Designing an antibody Fv against a Mu-like prophage FluMu N-terminal domain-containing protein

The target is a Mu-like prophage FluMu N-terminal domain-containing protein from bacterium ADurb.Bin236, possibly just one domain of it. All structures and changes in binding here are predicted, not measured.

Target sequence: MIKIRNLTPGILHIPAAKLRLQGNAVTGVPEITPEIKKQIDAGRIAVVTDEEAAKAPAPKLPAPPADYQKLDEADAIEFVEDATDPKVIQTILQTEQRGSVIKALKERLKEIGDARK

Starting design: VH: EVQLAESGGGLVQPGGSLRLSCAASGFTLSDYFMHWVRQVTGNGLEWVSTILTKGRIDYSDSVKGRFTVSRENAKNALFLQINGLRAGDTAVYYCAREPDPDIGEEGLWGRGTLVTVSS VL: DIQMTQSPSSLSASLGDRVTITCRASQTVNYFLNWYQQKPGKAPKLLIYGASKLDIGVPSRFSGSGSGTDFTLTISSLQPEDFATYYCQQDNVLGPWTFGQGTRLEIK

The predicted pose of the binder on its target:
């Protein structure tokens, strides 16, 4: 397993590599694919040693997904209704200003909270 | 024009029941998250329950099983059925609307209705 | 439940003073923190939501700051109508809503 760190404050999503990595988080991958290498070359991902990974601070709340901010109200609500990670929802709530989307975010958090209890 | 008005409070004995009402005017109640909050005289505020726009209802642990929220859209009203009343339930009960930042609407509270539980 | 502790419990101040009230949560509430003003015999009035955003019609002398567990309400120049009790309230959707015990602000 090769360990990599997301060097950006936001969620890094690489669909072709099936990778969704919170800001500053470390994860293991079996190999450096061409898609991952593009992110390394761009300075958004670093390969880290086990010692470097162990010294990383605990991941903070992730930044909002980059594509989320481009969504209109209806598309944002659809994204929120499919969300499963409460930390992503809480991150979006920090900056979301559209009242209908805020309501959907809060209702979705409650739904996720019930499923986990 | 935009108002909430609570009613149904009064004096009851322990173990008794009351049905509190919250009538909304000037807005559609079901478009907002609505809350019940109570306050013991001279003391702080205590959240009681919330009803979300899709109809999910949450209760505080102190009232679960004894209190029931309902919403009647035809009446534009929120209700709180309070059963098994105890001395600790004595308070002014407020209904409150969560603000909607999209349309610049302020947080809105009713004037409250007093529930007194005495033996 | 998340406990909210306000400080001070009461204070006396003069017109024109800068007043600071603090609120501490027992667990992180991120920025989901509201401030209310309440006068005797009246319902609470929302002042600040989202830790720092003023509700409609709230004077600009009111401000809120903080995130996580530590929050501050500031009144930059105290006016006669500001003598009231102030409450913080956490709005962390994953848990029950809780209020601070209140801070009574009195005229000196």
């Amino acid at each position: 397993m090769i360990k990599i760190r997301n060097l950006t404050p936001g969620i890094l999503h690489i669909p072709a590599a099936k990778l969704r990595l919170q800001g500053n988080a470390v994860t293991g991958v079996p190999e450096i694919t061409p898609e991952i290498k593009k992110q390394i070359d761009a300075g958004r991902i670093a390969v880290v040693t086990d010692e470097e990974a162990a010294k990383a601070p605990a991941p903070k709340l992730p930044a909002p997904p980059a594509d989320y901010q481009k969504l209109d109200e209806a598309d944002a609500i659809e994204f929120v209704e499919d969300a499963t990670d409460p930390k992503v929802i809480q991150t979006i709530l920090q900056t979301e200003q559209r009242g209908s989307v805020i309501k959907a975010l809060k209702e979705r958090l409650k739904e996720i909270g019930d499923a986990r209890k | 024009e935009v108002q909430l008005a609570e009613s149904g409070g009064g004096l009851v004995q322990p173990g008794g029941s009351l049905r509190l009402s919250c009538a909304a005017s000037g807005f559609t109640l079901s478009d907002y998250f609505m809350h019940w909050v109570r306050q013991v005289t001279g003391n702080g505020l205590e959240w009681v329950s919330t009803i979300l726009t899709k109809g999910r209802i949450d209760y505080s642990d102190s009232v679960k099983g004894r209190f029931t929220v309902s919403r009647e859209n035809a009446k534009n009203a929120l209700f709180l059925q309070i059963n098994g009343l105890r001395a600790g339930d004595t308070a002014v009960y407020y209904c409150a609307r969560e603000p909607d930042p999209d349309i610049g609407e302020e947080g809105l509270w009713g004037r409250g209705t007093l529930v007194t539980v005495s033996s | 439940d998340i406990q909210m502790t306000q400080s001070p419990s009461s204070l006396s101040a003069s017109l024109g003073d800068r007043v600071t009230i603090t609120c501490r949560a027992s667990q992180t509430v991120n920025y989901f923190l509201n401030w209310y003003q309440q006068k005797p015999g009246k319902a609470p009035k929302l002042l600040i939501y989202g830790a720092s955003k003023l509700d409609i019609g709230v004077p600009s002398r009111f401000s809120g700051s903080g995130s996580g567990t530590d929050f501050t309400l500031t009144i930059s120049s105290l006016q006669p109508e500001d003598f009231a009790t102030y409450y913080c309230q956490q709005d962390n959707v994953l848990g029950p809503w809780t209020f601070g015990q209140g801070t009574r602000l009195e005229i000196k």

The starting design pairs a heavy-chain and a light-chain variable domain, each numbered sequentially, and it has no reliable position on the target. Every new design is made from the best so far, the working design, and compared with it.

1. The first design carries heavy-chain F33W + D102L, in CDR-H1 and CDR-H3. Neither original residue has contacts we can assign. The pair is likely a setback. With a larger ring and one less charge, the binder still finds no definite pose, so contacts offer no explanation.

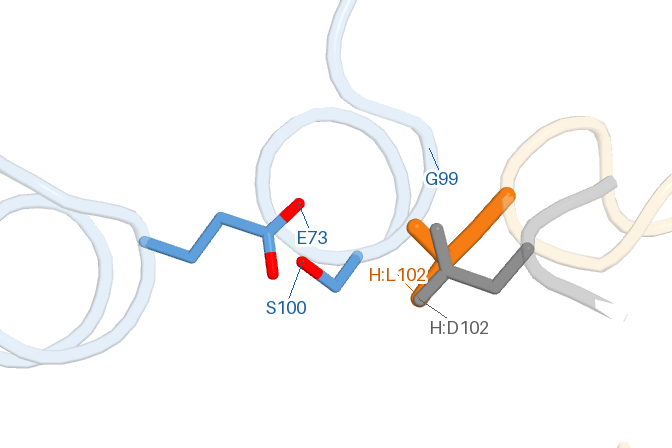
Heavy-chain D102L near target E73, G99 and S100, with the old side chain gray, the new one orange and target residues blue. Only one of the repeated predictions is pictured each time, with dashes for its possible hydrogen bonds; only those that persist from model to model count as bonds in the text.

2. Heavy-chain F33L + light-chain F32Y changes two phenylalanines with no known partners, the second in CDR-L1. Next to the working design, this variant is predicted to bind worse. Its placement stays uncertain, and neither swap can be singled out.

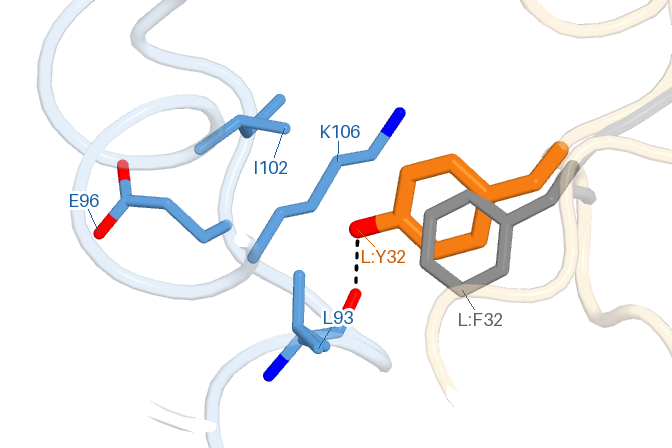
Light-chain F32Y with target L93, E96, I102 and K106.

3. Heavy-chain K54H + light-chain F32Y combines a CDR-H2 swap with the same tyrosine, again without established contacts. The modelled interaction is weaker than the working design's, and no pose emerges. Both designs containing light-chain Y32 lose ground, but it is never tested alone.

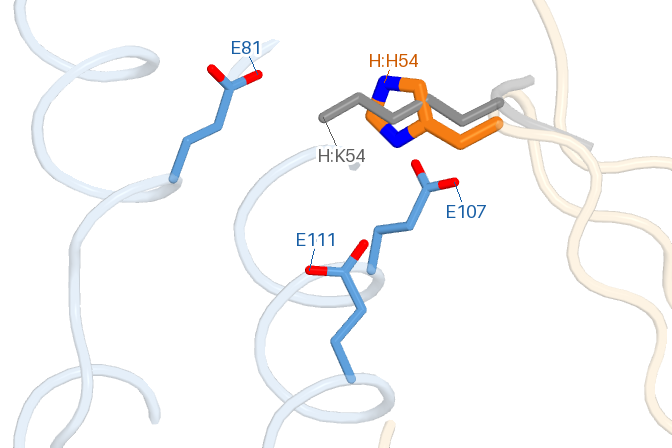
Heavy-chain K54H with target E81, E107 and E111.

4. Heavy-chain R56L + light-chain N92Y replaces polar residues in CDR-H2 and CDR-L3 whose partners are unknown. This is likely an improvement, and it becomes the working design. The binder now settles on the target's C-terminal helices. Heavy-chain L56 rests against target K110 and E111, while light-chain Y92 grazes target Q90. Leucine may suit the hydrocarbon stems of those charged residues, whereas arginine could repel the lysine, though the swaps arrive together.

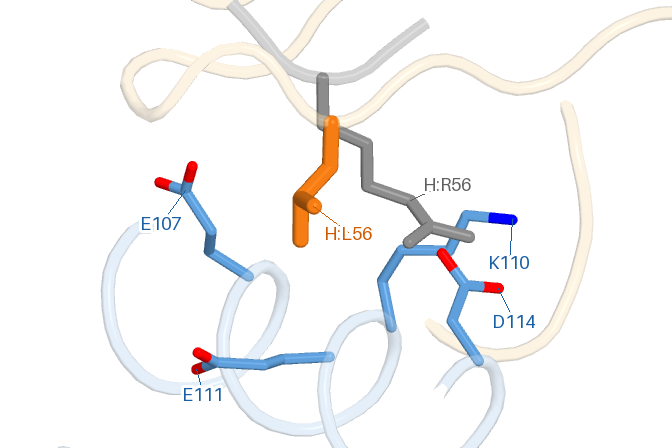
Heavy-chain R56L with target E107, K110, E111 and D114.

5. Next comes heavy-chain D58Y + D102L. Heavy-chain D58 packs and forms a salt bridge with target K110. Heavy-chain D102 lies against target R98 and G99 and hydrogen-bonds to the backbone of G99 and S100, although the like-charged target E73 is close. The variant is expected to bind worse, and its pose becomes uncertain. Losing the salt bridge, the hydrogen bonds or both probably outweighs any relief from repulsion.

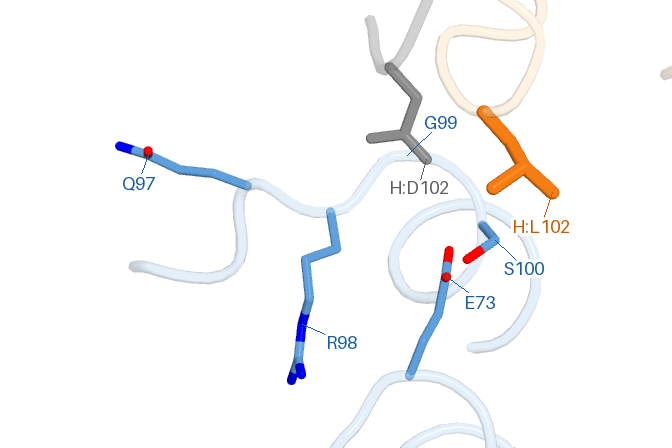
Heavy-chain D102L with target E73, R98, G99 and S100.

6. In heavy-chain K54Q + light-chain D91K, the outgoing lysine forms a salt bridge with target E81 and meets target E107 through packing and a backbone hydrogen bond. The outgoing aspartate's backbone bonds to target K106. The predicted interaction is far weaker, with no dependable pose. Glutamine cannot keep the salt bridge, and the new lysine may repel target K106.

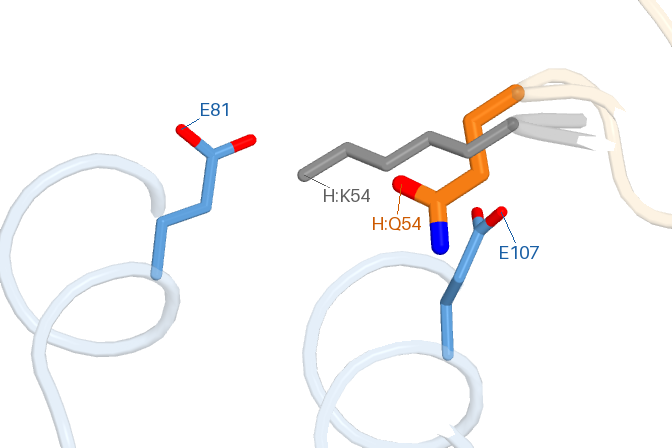
Heavy-chain K54Q with target E81 and E107.

7. Heavy-chain D58W + light-chain L94W replaces the aspartate paired with target K110 and a leucine touching target Q90 and L109. This is likely a setback, and the binder loses its clear placement. The salt bridge is again removed, and either tryptophan may be too bulky.

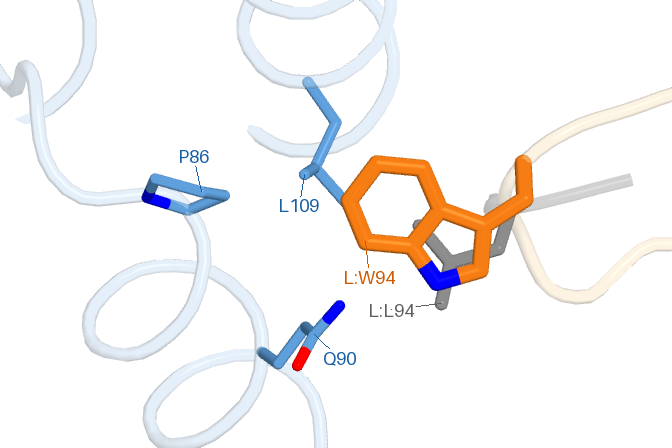
Light-chain L94W with target P86, Q90 and L109.

8. Light-chain Y92S shrinks the tyrosine that grazes target Q90. The variant is predicted to bind about equally well, and the working design keeps tyrosine. Serine only brushes target K106. The ring seems dispensable, which hints, without proving it, that heavy-chain R56L matters more in design 4.

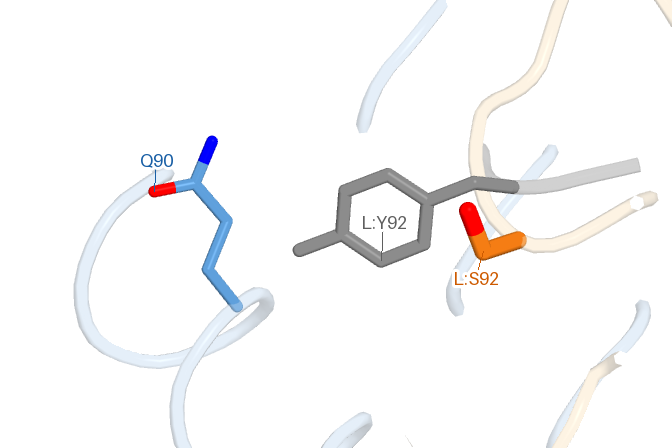
Light-chain Y92S with target Q90.

9. Light-chain Y31R changes a CDR-L1 tyrosine that has no lasting target contact. The computed interaction is stronger than the working design's, so the swap is kept. Arginine hydrogen-bonds to the backbone of target L93, Q94 and E96, where a helix gives way to a loop. Helix ends expose carbonyl oxygens, and a long, positive hydrogen-bond donor plausibly caps them.

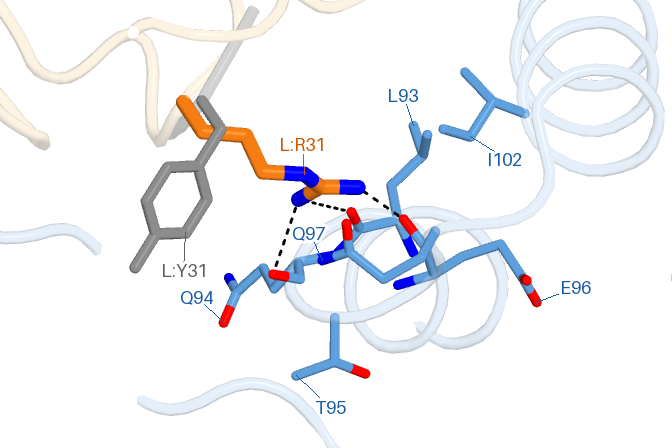
Light-chain Y31R with target L93, Q94, T95, E96 and Q97.

10. Heavy-chain L56S + light-chain R31N replaces the leucine on target K110 and E111 and the arginine at the helix end. This is likely a step back, and the pose is no longer well defined. Serine offers little packing surface and asparagine lacks arginine's reach and charge, so either could be responsible.

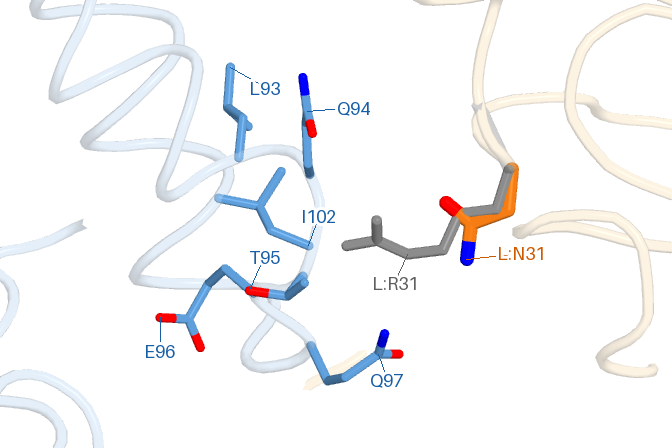
Light-chain R31N with target L93, Q94, T95, E96 and Q97.

11. Heavy-chain E106S + light-chain L94T changes a CDR-H3 glutamate with no persistent contact and a leucine that now leans on target K110. The variant is predicted to bind better and becomes the working design. The serine also stays off the target, while the threonine packs against target K106. A smaller residue may fit CDR-L3 more comfortably, but the contacts do not clearly explain the gain.

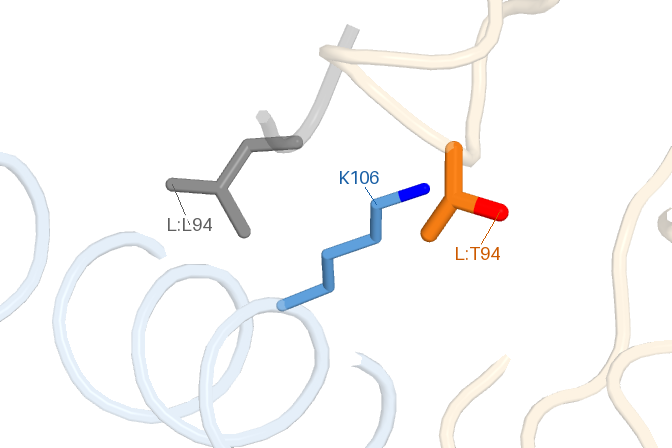
Light-chain L94T with target K106.

12. Heavy-chain L52E replaces a CDR-H2 leucine lying against target E107 and K110. The modelled interaction is far weaker, and no reliable pose remains. Glutamate probably sacrifices hydrophobic packing while pressing a negative charge against target E107, a cost the nearby lysine apparently cannot offset.

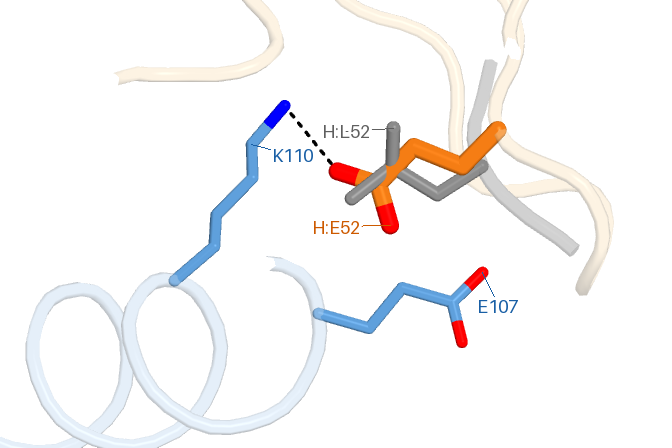
Heavy-chain L52E with target E107 and K110.

13. Heavy-chain L52F + G55L enlarges that same leucine and a glycine that just reaches target E107. This is likely a major setback, again without a settled pose. The ring may crowd the helix, or the loop may need glycine's freedom to turn.

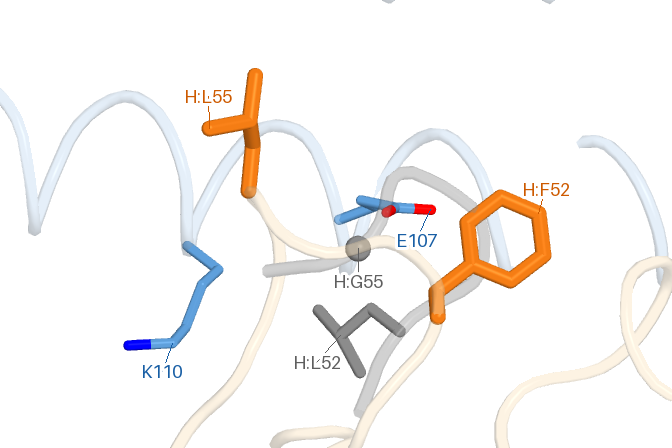
Heavy-chain L52F + G55L with target E107 and K110.

14. Heavy-chain T53F replaces a threonine that hydrogen-bonds to target E107 through both side chain and backbone. The variant is predicted to bind far worse. Phenylalanine keeps the backbone bond and packs against target K103 and E107, but the side-chain bond goes, as does the contact between heavy-chain P101 and target G99. The ring's bulk may shift the binder.

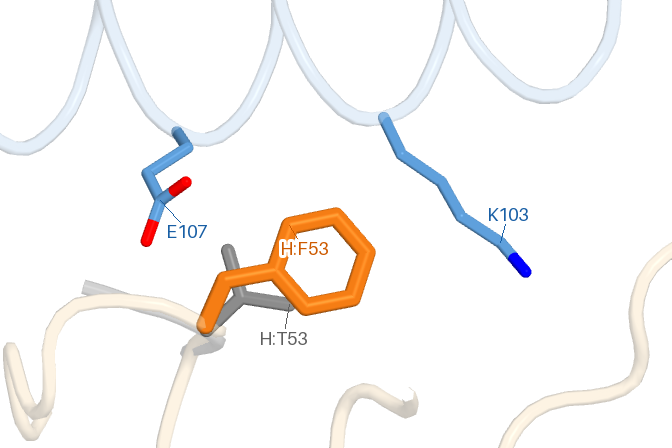
Heavy-chain T53F with target K103 and E107.

15. Heavy-chain T53I changes the same threonine, with its bonds to target E107. The computed interaction roughly matches the working design's, and threonine stays. Isoleucine retains the backbone bond and touches target K103. Since it also lacks a hydroxyl, phenylalanine's penalty more likely comes from size or shape than from the missing hydrogen bond.

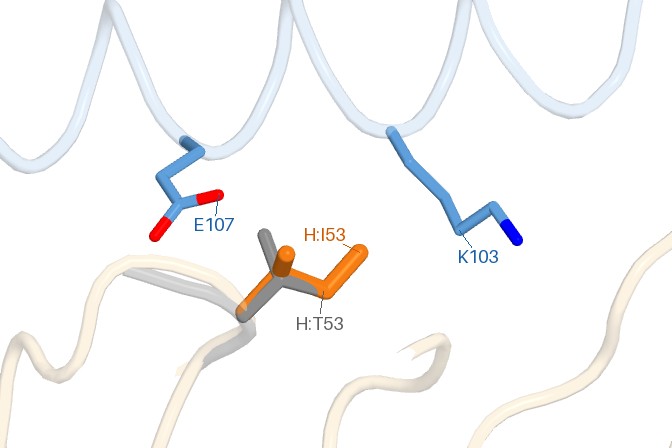
Heavy-chain T53I with target K103 and E107.

16. Light-chain V93L + W97Y changes two CDR-L3 residues without stable target contacts. This is likely an improvement, and both swaps are kept. The leucine reaches target Q90 and L109, the tyrosine brushes target K106, and light-chain T94 gains packing on target L109 and K110. Heavy-chain F33, E98 and P101 lose contact with target E107, K106 and G99, respectively, the middle one a salt bridge. Better packing around target L109 may outweigh those losses, though neither swap is isolated.

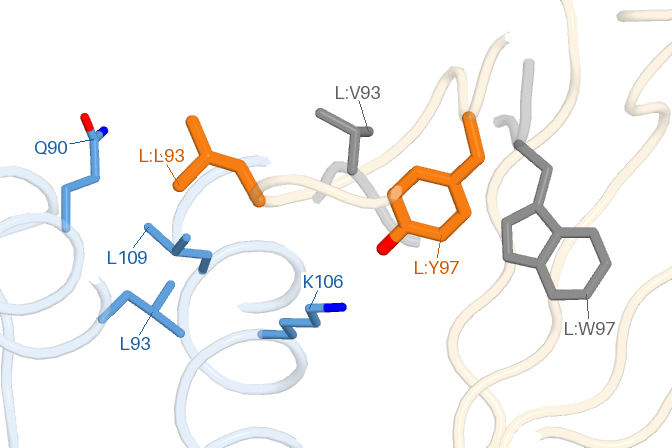
Light-chain V93L + W97Y with target Q90, L93, K106 and L109.

Design 16 is the best overall. It carries heavy-chain R56L + E106S and light-chain Y31R + N92Y + V93L + L94T + W97Y, has a well-defined interface, and is predicted to bind far better than the start.

Final design: VH: EVQLAESGGGLVQPGGSLRLSCAASGFTLSDYFMHWVRQVTGNGLEWVSTILTKGLIDYSDSVKGRFTVSRENAKNALFLQINGLRAGDTAVYYCAREPDPDIGESGLWGRGTLVTVSS VL: DIQMTQSPSSLSASLGDRVTITCRASQTVNRFLNWYQQKPGKAPKLLIYGASKLDIGVPSRFSGSGSGTDFTLTISSLQPEDFATYYCQQDYLTGPYTFGQGTRLEIK

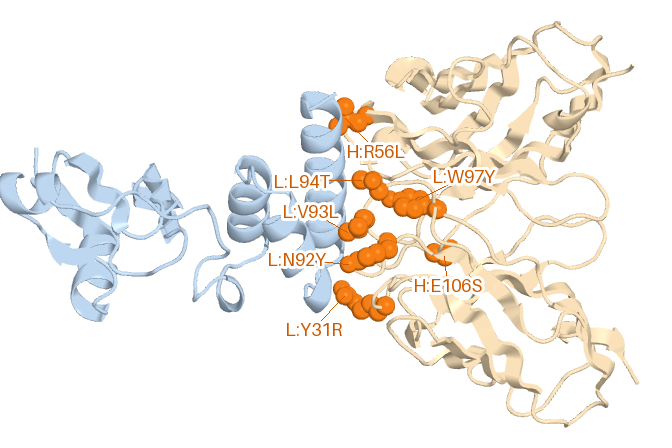
The final complex, with the target pale blue, the binder pale orange and side chains that differ from the start as orange spheres.

The predictions favor a binder that covers the target's long, charged side chains with hydrophobic groups and pairs their tips with opposite charges. On the last helix, that means heavy-chain L52 and L56 over target E107, K110 and E111, with a compact, branched residue at heavy-chain 53. Heavy-chain K54, D58 and D100 and light-chain D91 form salt bridges with target E81, K110, K103 and K106, respectively. Heavy-chain F33 and light-chain F32 flank target K106, and light-chain L93 and T94 cover target L109.

The predictions also favor hydrogen bonds to exposed target backbone, from light-chain R31 at the end of one helix and heavy-chain D102 at the start of the next. Light-chain 92 accepts either tyrosine or serine. The clearest things to avoid are a negative charge at heavy-chain 52 and a bulky ring at heavy-chain 53. Paired swaps also argue, less directly, against removing the salt bridges, replacing heavy-chain G55 or putting tryptophan at light-chain 94.